Minibinder design against a Psychrobacter CheW-like domain protein

Target sequence: MTHTPLQQPNTREQLIFNQNGLSVTFIPTAESSDWVVPTELVIGIRACDMILKHCEWQGHTLPVFRLLAEGAKPESLVVLEGSQDDQRIALLIQGSLRQQQIKMTDIKDIETSSLATASGRQNYSYQHVTIGEKTYVVPDLQRLSTQLAKRH

Starting binder: QKERKERAKELKEAGFFDTEELLQILRAYFALFHLYITQKKGISEETLVEEVKNILKQLKEEFEIEEELYKEVAKKFMEFMMEKIEERRKERQ

Structure prediction before any mutation:
């Protein structure tokens, strides 16, 4: 009942942007640019100081993706929403989340180098953007969750 | 209200509203909104297209974008959006 009314959505809840802009969360990474996601996709965070492949969250086993430099000490797991139970993931990070309310005109896309690809890591960037004077990555969470599901 | 109109005028006077600048904004907005709807249950890519069209209209009205500029930006952005949607459909197959 509540999850299928595609023709009559709750406009404010299903539109993350409103007259006052949008709320985003910045997620620290080991790379040159932190990730940026809509705040509503961050559904959990907890302390974690161990390297894990999987974690438990609300009775579900989630795959863990390491957003850490090699050798960095993990500090937190951040749980990101997925459209299905098997598309939720956790990010293992060092540092703190930061939220910001931004206006639509504060964000622009930019062309990017393929530096992350040259380092041999799989690129989970959907788009690189600027917000203010800093560059961020909008992640491709569908691709990431799919690749993590292939991992054993 | 008055602060929003003053800011829109300032952005327009600084050359913020050329075709490429508006496309940069719309593509970044699309990336965030696309991420949001693909991770939420029950939201389709057709809904994404309609919401982005509404946002484009809101931008035109708020910043008083000239009709010729609006038409050029809307055409190019819709082409971009449809290409991205097609790529994602192929990836899901």
């Amino acid at each position: 009942m509540t999850h299928t009314p595609l023709q009559q959505p709750n406009t404010r809840e299903q539109l993350i942007f409103n007259q006052n802009g949008l709320s985003v969360t910045f997620i620290p990474t080991a790379e040159s640019s932190d990730w940026v996601v809509p705040t509503e996709l961050v559904i959990g965070i907890r302390a974690c100081d161990m390297i894990l492949k999987h974690c438990e969250w609300q009775g579900h086993t989630l795959p863990v993706f390491r957003l850490l430099a090699e050798g960095a000490k993990p500090e937190s797991l951040v749980v990101l929403e997925g459209s299905q139970d098997d598309q939720r993931i956790a990010l293992l990070i060092q540092g703190s989340l930061r939220q910001q309310q931004i206006k639509m005109t504060d964000i622009k896309d930019i062309e990017t180098s393929s530096l992350a690809t040259a380092s041999g890591r799989q690129n989970y960037s959907y788009q690189h953007v600027t917000i203010g004077e800093k560059t961020y990555v909008v992640p491709d969470l569908q691709r990431l969750s799919t690749q993590l599901a292939k991992r054993h | 209200q008055k602060e929003r109109k003053e800011r829109a005028k300032e952005l327009k006077e600084a050359g913020f509203f050329d075709t490429e600048e508006l496309l940069q904004i719309l593509r970044a907005y699309f990336a965030l909104f696309h991420l949001y709807i693909t991770q939420k249950k029950g939201i389709s890519e057709e809904t994404l297209v309609e919401e982005v069209k509404n946002i484009l209209k809101q931008l035109k009205e708020e910043f008083e974008i000239e009709e010729e500029l609006y038409k050029e930006v809307a055409k190019k952005f819709m082409e971009f959006m449809m290409e991205k949607i097609e790529e994602r459909r192929k990836e899901r197959q």

All structures and binding effects described here were computed by a model, not measured in a laboratory.

With I25R/Y29M/A31R/L32A, the binder was predicted to bind far less tightly than the starting design, and no reliable pose emerged. All four positions lay on binder helix 1, where L32 had rested against target L22, V36, P38, I107 and V138. Shrinking it while adding arginines nearby probably spoiled a hydrophobic fit.

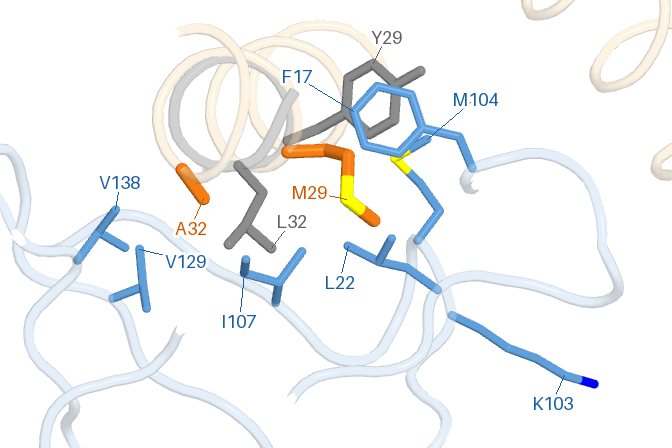
L32A and Y29M near target F17, L22, M104 and V138, with old side chains gray, new ones orange and target residues blue. These views use one predicted model apiece and draw its polar contacts as dashes; some don't hold up in repeat predictions, and the text doesn't count them.

Per the model, I25M/A28L/Y29Q/L32F greatly impaired recognition, again leaving no dependable pose. Binder A28 had fitted against target I107, K108, D109 and V129. Enlarging both it and L32 may have overcrowded the interface.

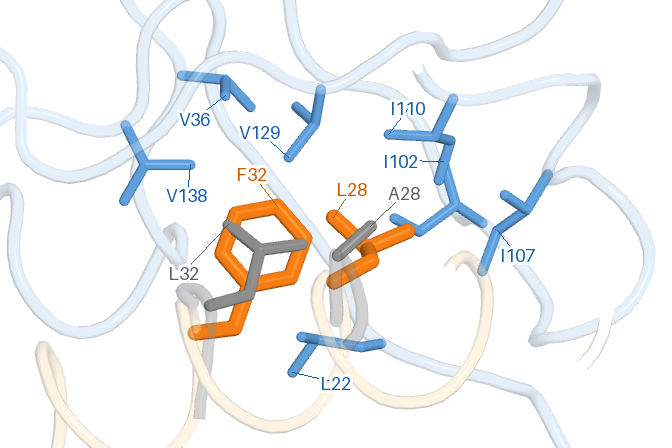
L32F and A28L near target L22, V36, I107 and V129.

Following Q24E/L35M/Q39M, the modelled complex was about equally stable, so the starting design remained the current lead. Binder E24 kept its backbone hydrogen bond to target D109. Binder M35 left the hydrophobic patch around target P38 and L41 for Y126 and D140. Binder M39 lost a hydrogen bond to the target E81 backbone but reached Q142.

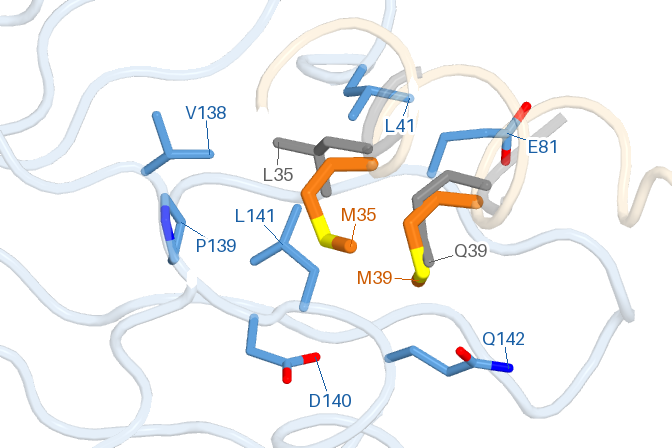
Q39M and L35M near target L41, E81, D140 and Q142.

With R4L/Q24M/F30I/K41D, predicted binding was much weaker. Binder M24 preserved the contacts with target K108 and D109, and the other three positions had little or no contact before or after. The contacts did not explain the drop.

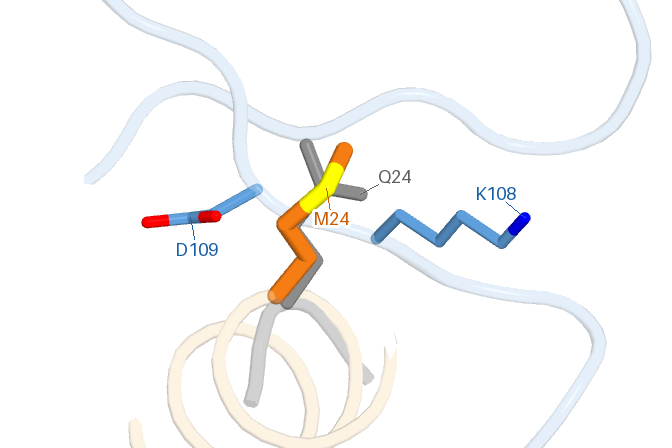
Q24M beside target K108 and D109.

Per the model, Q39R/I43V/F63Y left recognition roughly intact, and the current lead stood. Binder R39 added hydrogen bonds to target Q87, L141, Q142 and S145, while binder Y63 stayed on target T105. Binder Y36 lost its hydrogen bond to target E40, which may have helped offset the gains.

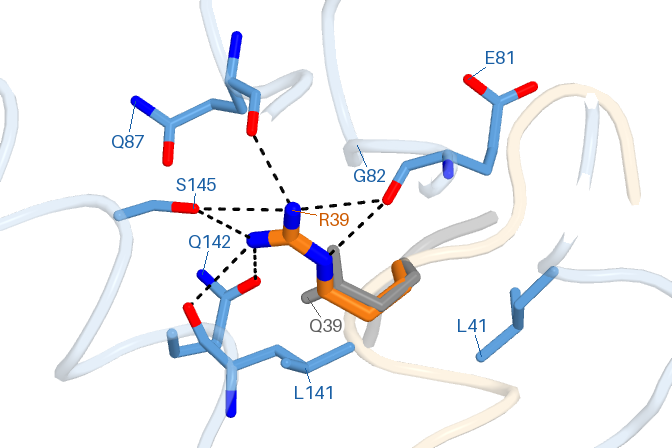
Q39R among target E81, Q87, L141, Q142 and S145.

Following Q24S/F33V/Q39F/K71E, the computed complex was far less stable. The binder shifted, its S24 and F39 made no steady contacts, and its V33 met target P38 and L41 instead of I16 and F17. Losing the backbone hydrogen bonds to target D109, E81 and S83 plausibly loosened helix 1.

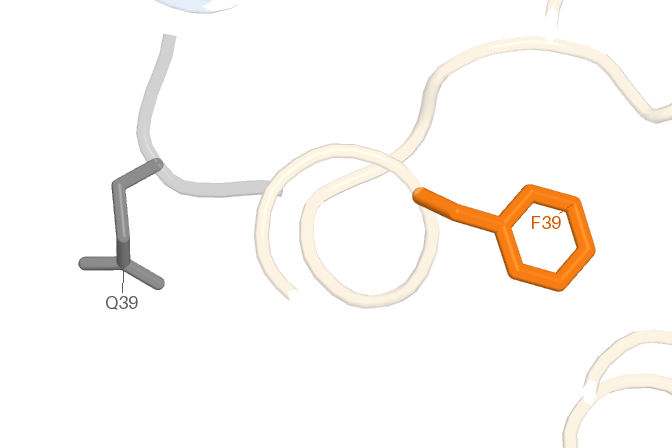
Q39F, with the old binder laid onto the new pose and no target residue near enough to draw.

With F16D/F33V/L35Q, the binder was predicted to bind more tightly, and this mutant became the current lead. Binder Q35 traded the hydrophobic patch for contact with target Y126 and a hydrogen bond to the L141 backbone. Binder V33 let go of target I16 and F17, and binder position 16 stayed off the interface. The new hydrogen bond may have helped, though no mutation was tested alone.

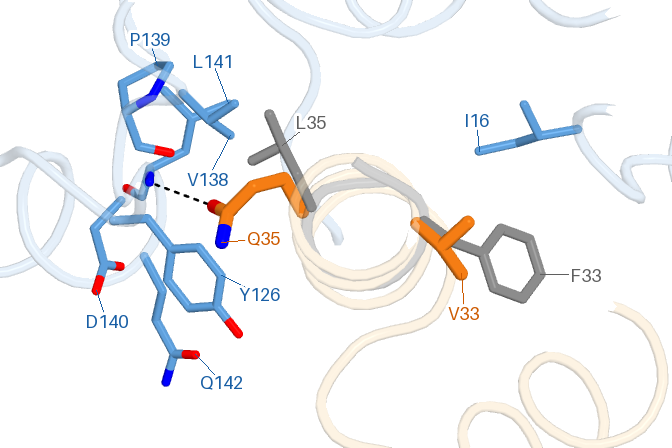
L35Q and F33V near target I16, Y126 and L141.

Per the model, Y36D/K40R/I43V/E62L impaired recognition. Binder Y36 had lain against target P38, E40 and L41 and hydrogen-bonded to E40. Aspartate kept only the P38 contact and put a negative charge beside that glutamate. The likely repulsion and lost packing seemed to outweigh a new salt bridge from binder R40 to target E40.

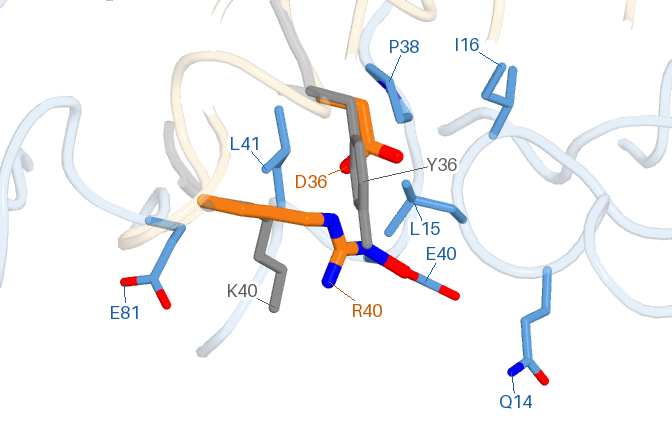
Y36D and K40R near target P38, E40 and L41.

Following A28Y/Q39L/I43L/E51R, the predicted complex was much less stable. The pose moved: binder Y28 reached target I110 but lost K108 and D109, and binder Q24 lost its backbone bond to D109. Binder L39 gave up its hydrogen bonds to target E81 and S83. The bulky tyrosine may have displaced the helix, a cost that a salt bridge from binder R51 to target E13 did not cover.

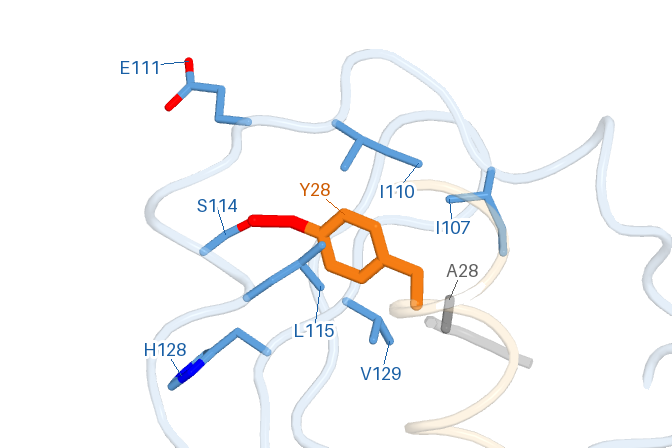
A28Y near target I107, I110 and V129.

With A8T/Q24S/K41V/Q58L, modelled binding was tighter, making this mutant the current lead, with F16D/F33V/L35Q retained. Binder S24 kept the backbone bond to target D109 and added hydrogen bonds to that residue. On binder helix 2, L58 replaced a hydrogen bond to the target F17 backbone with packing against F17 and N18. Either could have helped, while binder T8 and V41 made little or no contact. Q24S had also appeared in the shifted Q39F mutant, so its value may depend on the helix staying seated.

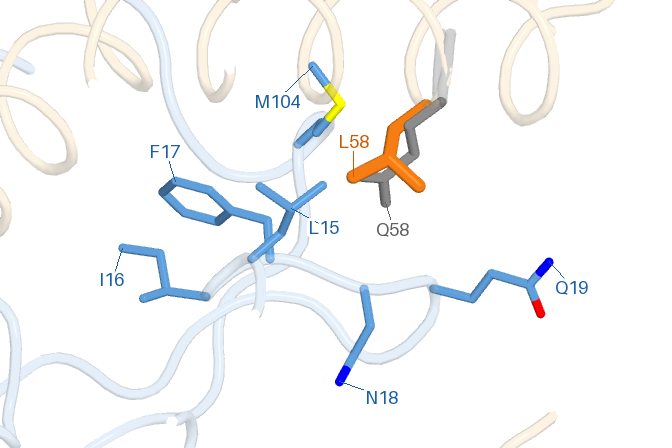
Q58L near target F17 and N18.

Per the model, S24D/L32R/E87I severely impaired recognition, and no pose could be trusted. The mutant put a positive charge at binder position 32, which had faced hydrophobic target L22, V24, V36 and V138, and a negative one next to target D109. Both were plausible causes.

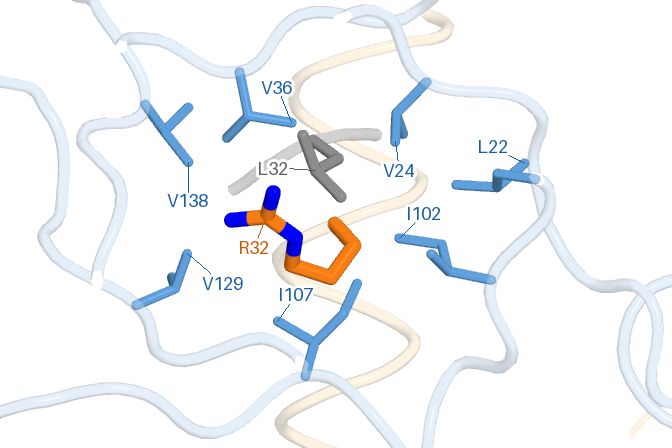
L32R among target L22, V24, V36 and V138.

Following A28G/V33Y/Q35L/Q39M, the computed complex was less stable. Binder G28 only grazed its former partners, and binder Y33 hardly reached target F17. Binder L35 returned to the hydrophobic patch but lost the bond to the target L141 backbone, while binder M39 lost those to target E81 and Q87. The added packing apparently did not repay these losses.

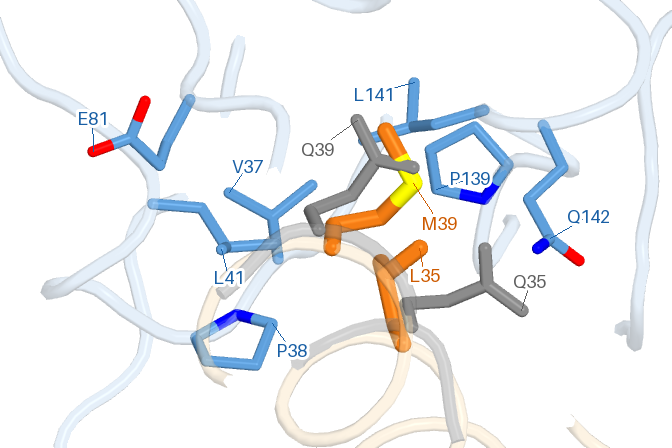
Q39M and Q35L near target P38, L41, E81 and L141.

With L11K/V33Y/Q35L/Q39M, the binder was expected to bind far less tightly. The same hydrogen bonds disappeared, as did, once again, the one from binder H34 to target Y126. A second decline, now with binder A28 intact, cast suspicion on the three shared mutations. Binder K11 made no steady contact, so the interface offered little explanation for the larger drop.

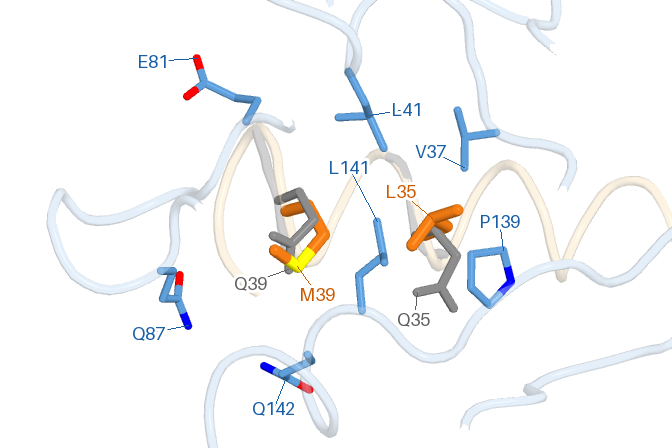
Q39M and Q35L near target V37, L41, Q87 and L141.

Per the model, R27M/L59I/E87D weakened recognition. Binder M27 still touched target D109 but could not form arginine's salt bridge. Binder I59 stayed on target M104 and binder position 87 had no steady contact, leaving the lost charge pair as the likeliest cause.

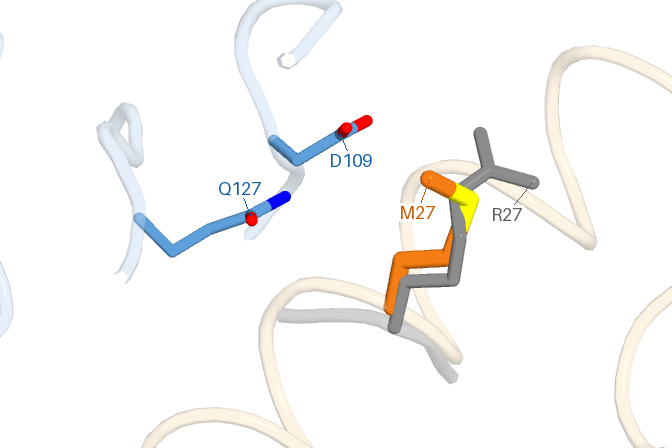
R27M near target D109 and Q127.

Following Q39K/E51F/F63L, the modelled complex was far less stable. The pose shifted, and binder K39 touched only target G82 and S83, without glutamine's hydrogen bonds. Binder F51 lost target L15, and binder A31 and L32 came off target V138. Since arginine had been tolerated at position 39, positive charge alone was an unlikely explanation.

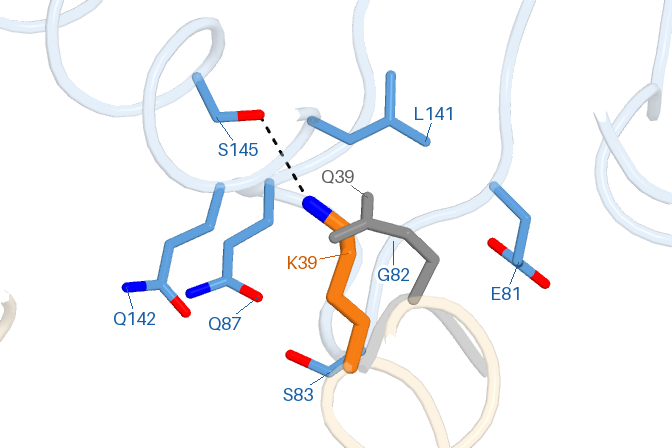
Q39K near target E81, G82, S83 and L141.

With A28G/Y29F/L32A, predicted binding was much weaker. Binder F29 kept tyrosine's partners and added target L22, but binder G28 and A32 scarcely reached the target. Trimming both side chains probably left a void at the center of the interface.

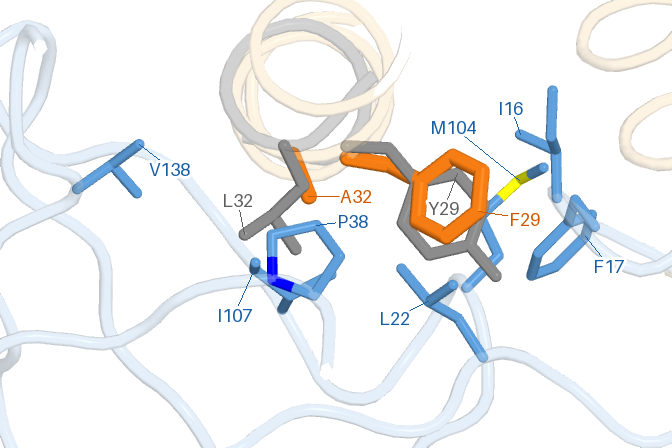
Y29F and L32A near target F17, L22, M104 and I107.

The best design overall carried A8T/F16D/Q24S/F33V/L35Q/K41V/Q58L. It had a confidently modelled interface and was predicted to bind more tightly than the starting design.

Final binder: QKERKERTKELKEAGDFDTEELLSILRAYFALVHQYITQKVGISEETLVEEVKNILKLLKEEFEIEEELYKEVAKKFMEFMMEKIEERRKERQ

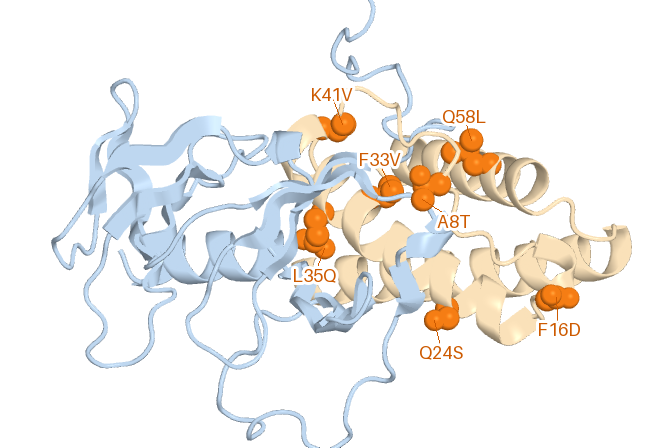
The final complex, with the target pale blue, the binder pale orange and side chains differing from the start as orange spheres.

The predictions favored a binder whose helix 1 fits closely against the target's hydrophobic strands. That meant leucine at binder position 32, facing target L22, V36 and V138, and alanine at 28, against target I107 and V129. Every mutant that changed either fared worse, though always with other mutations present. The best design also kept binder A31 against target Y126 and V138, and binder Y29 against target F17 and M104.

Around this core, the predictions favored polar side chains: binder S24 and R27 at target D109, binder Q35 at the target L141 backbone, binder Y36 at target E40, and binder Q39 at the target E81–S83 loop. Arginine and methionine at 39 were each tolerated in one background, whereas mutants with phenylalanine, leucine or lysine there shifted pose. On binder helix 2, leucine at 58 appeared to suit target F17. The changes to avoid were resizing or charging the core, placing acids beside target E40 or D109, and giving up the R27 salt bridge or the Q35 hydrogen bond for hydrophobic contact.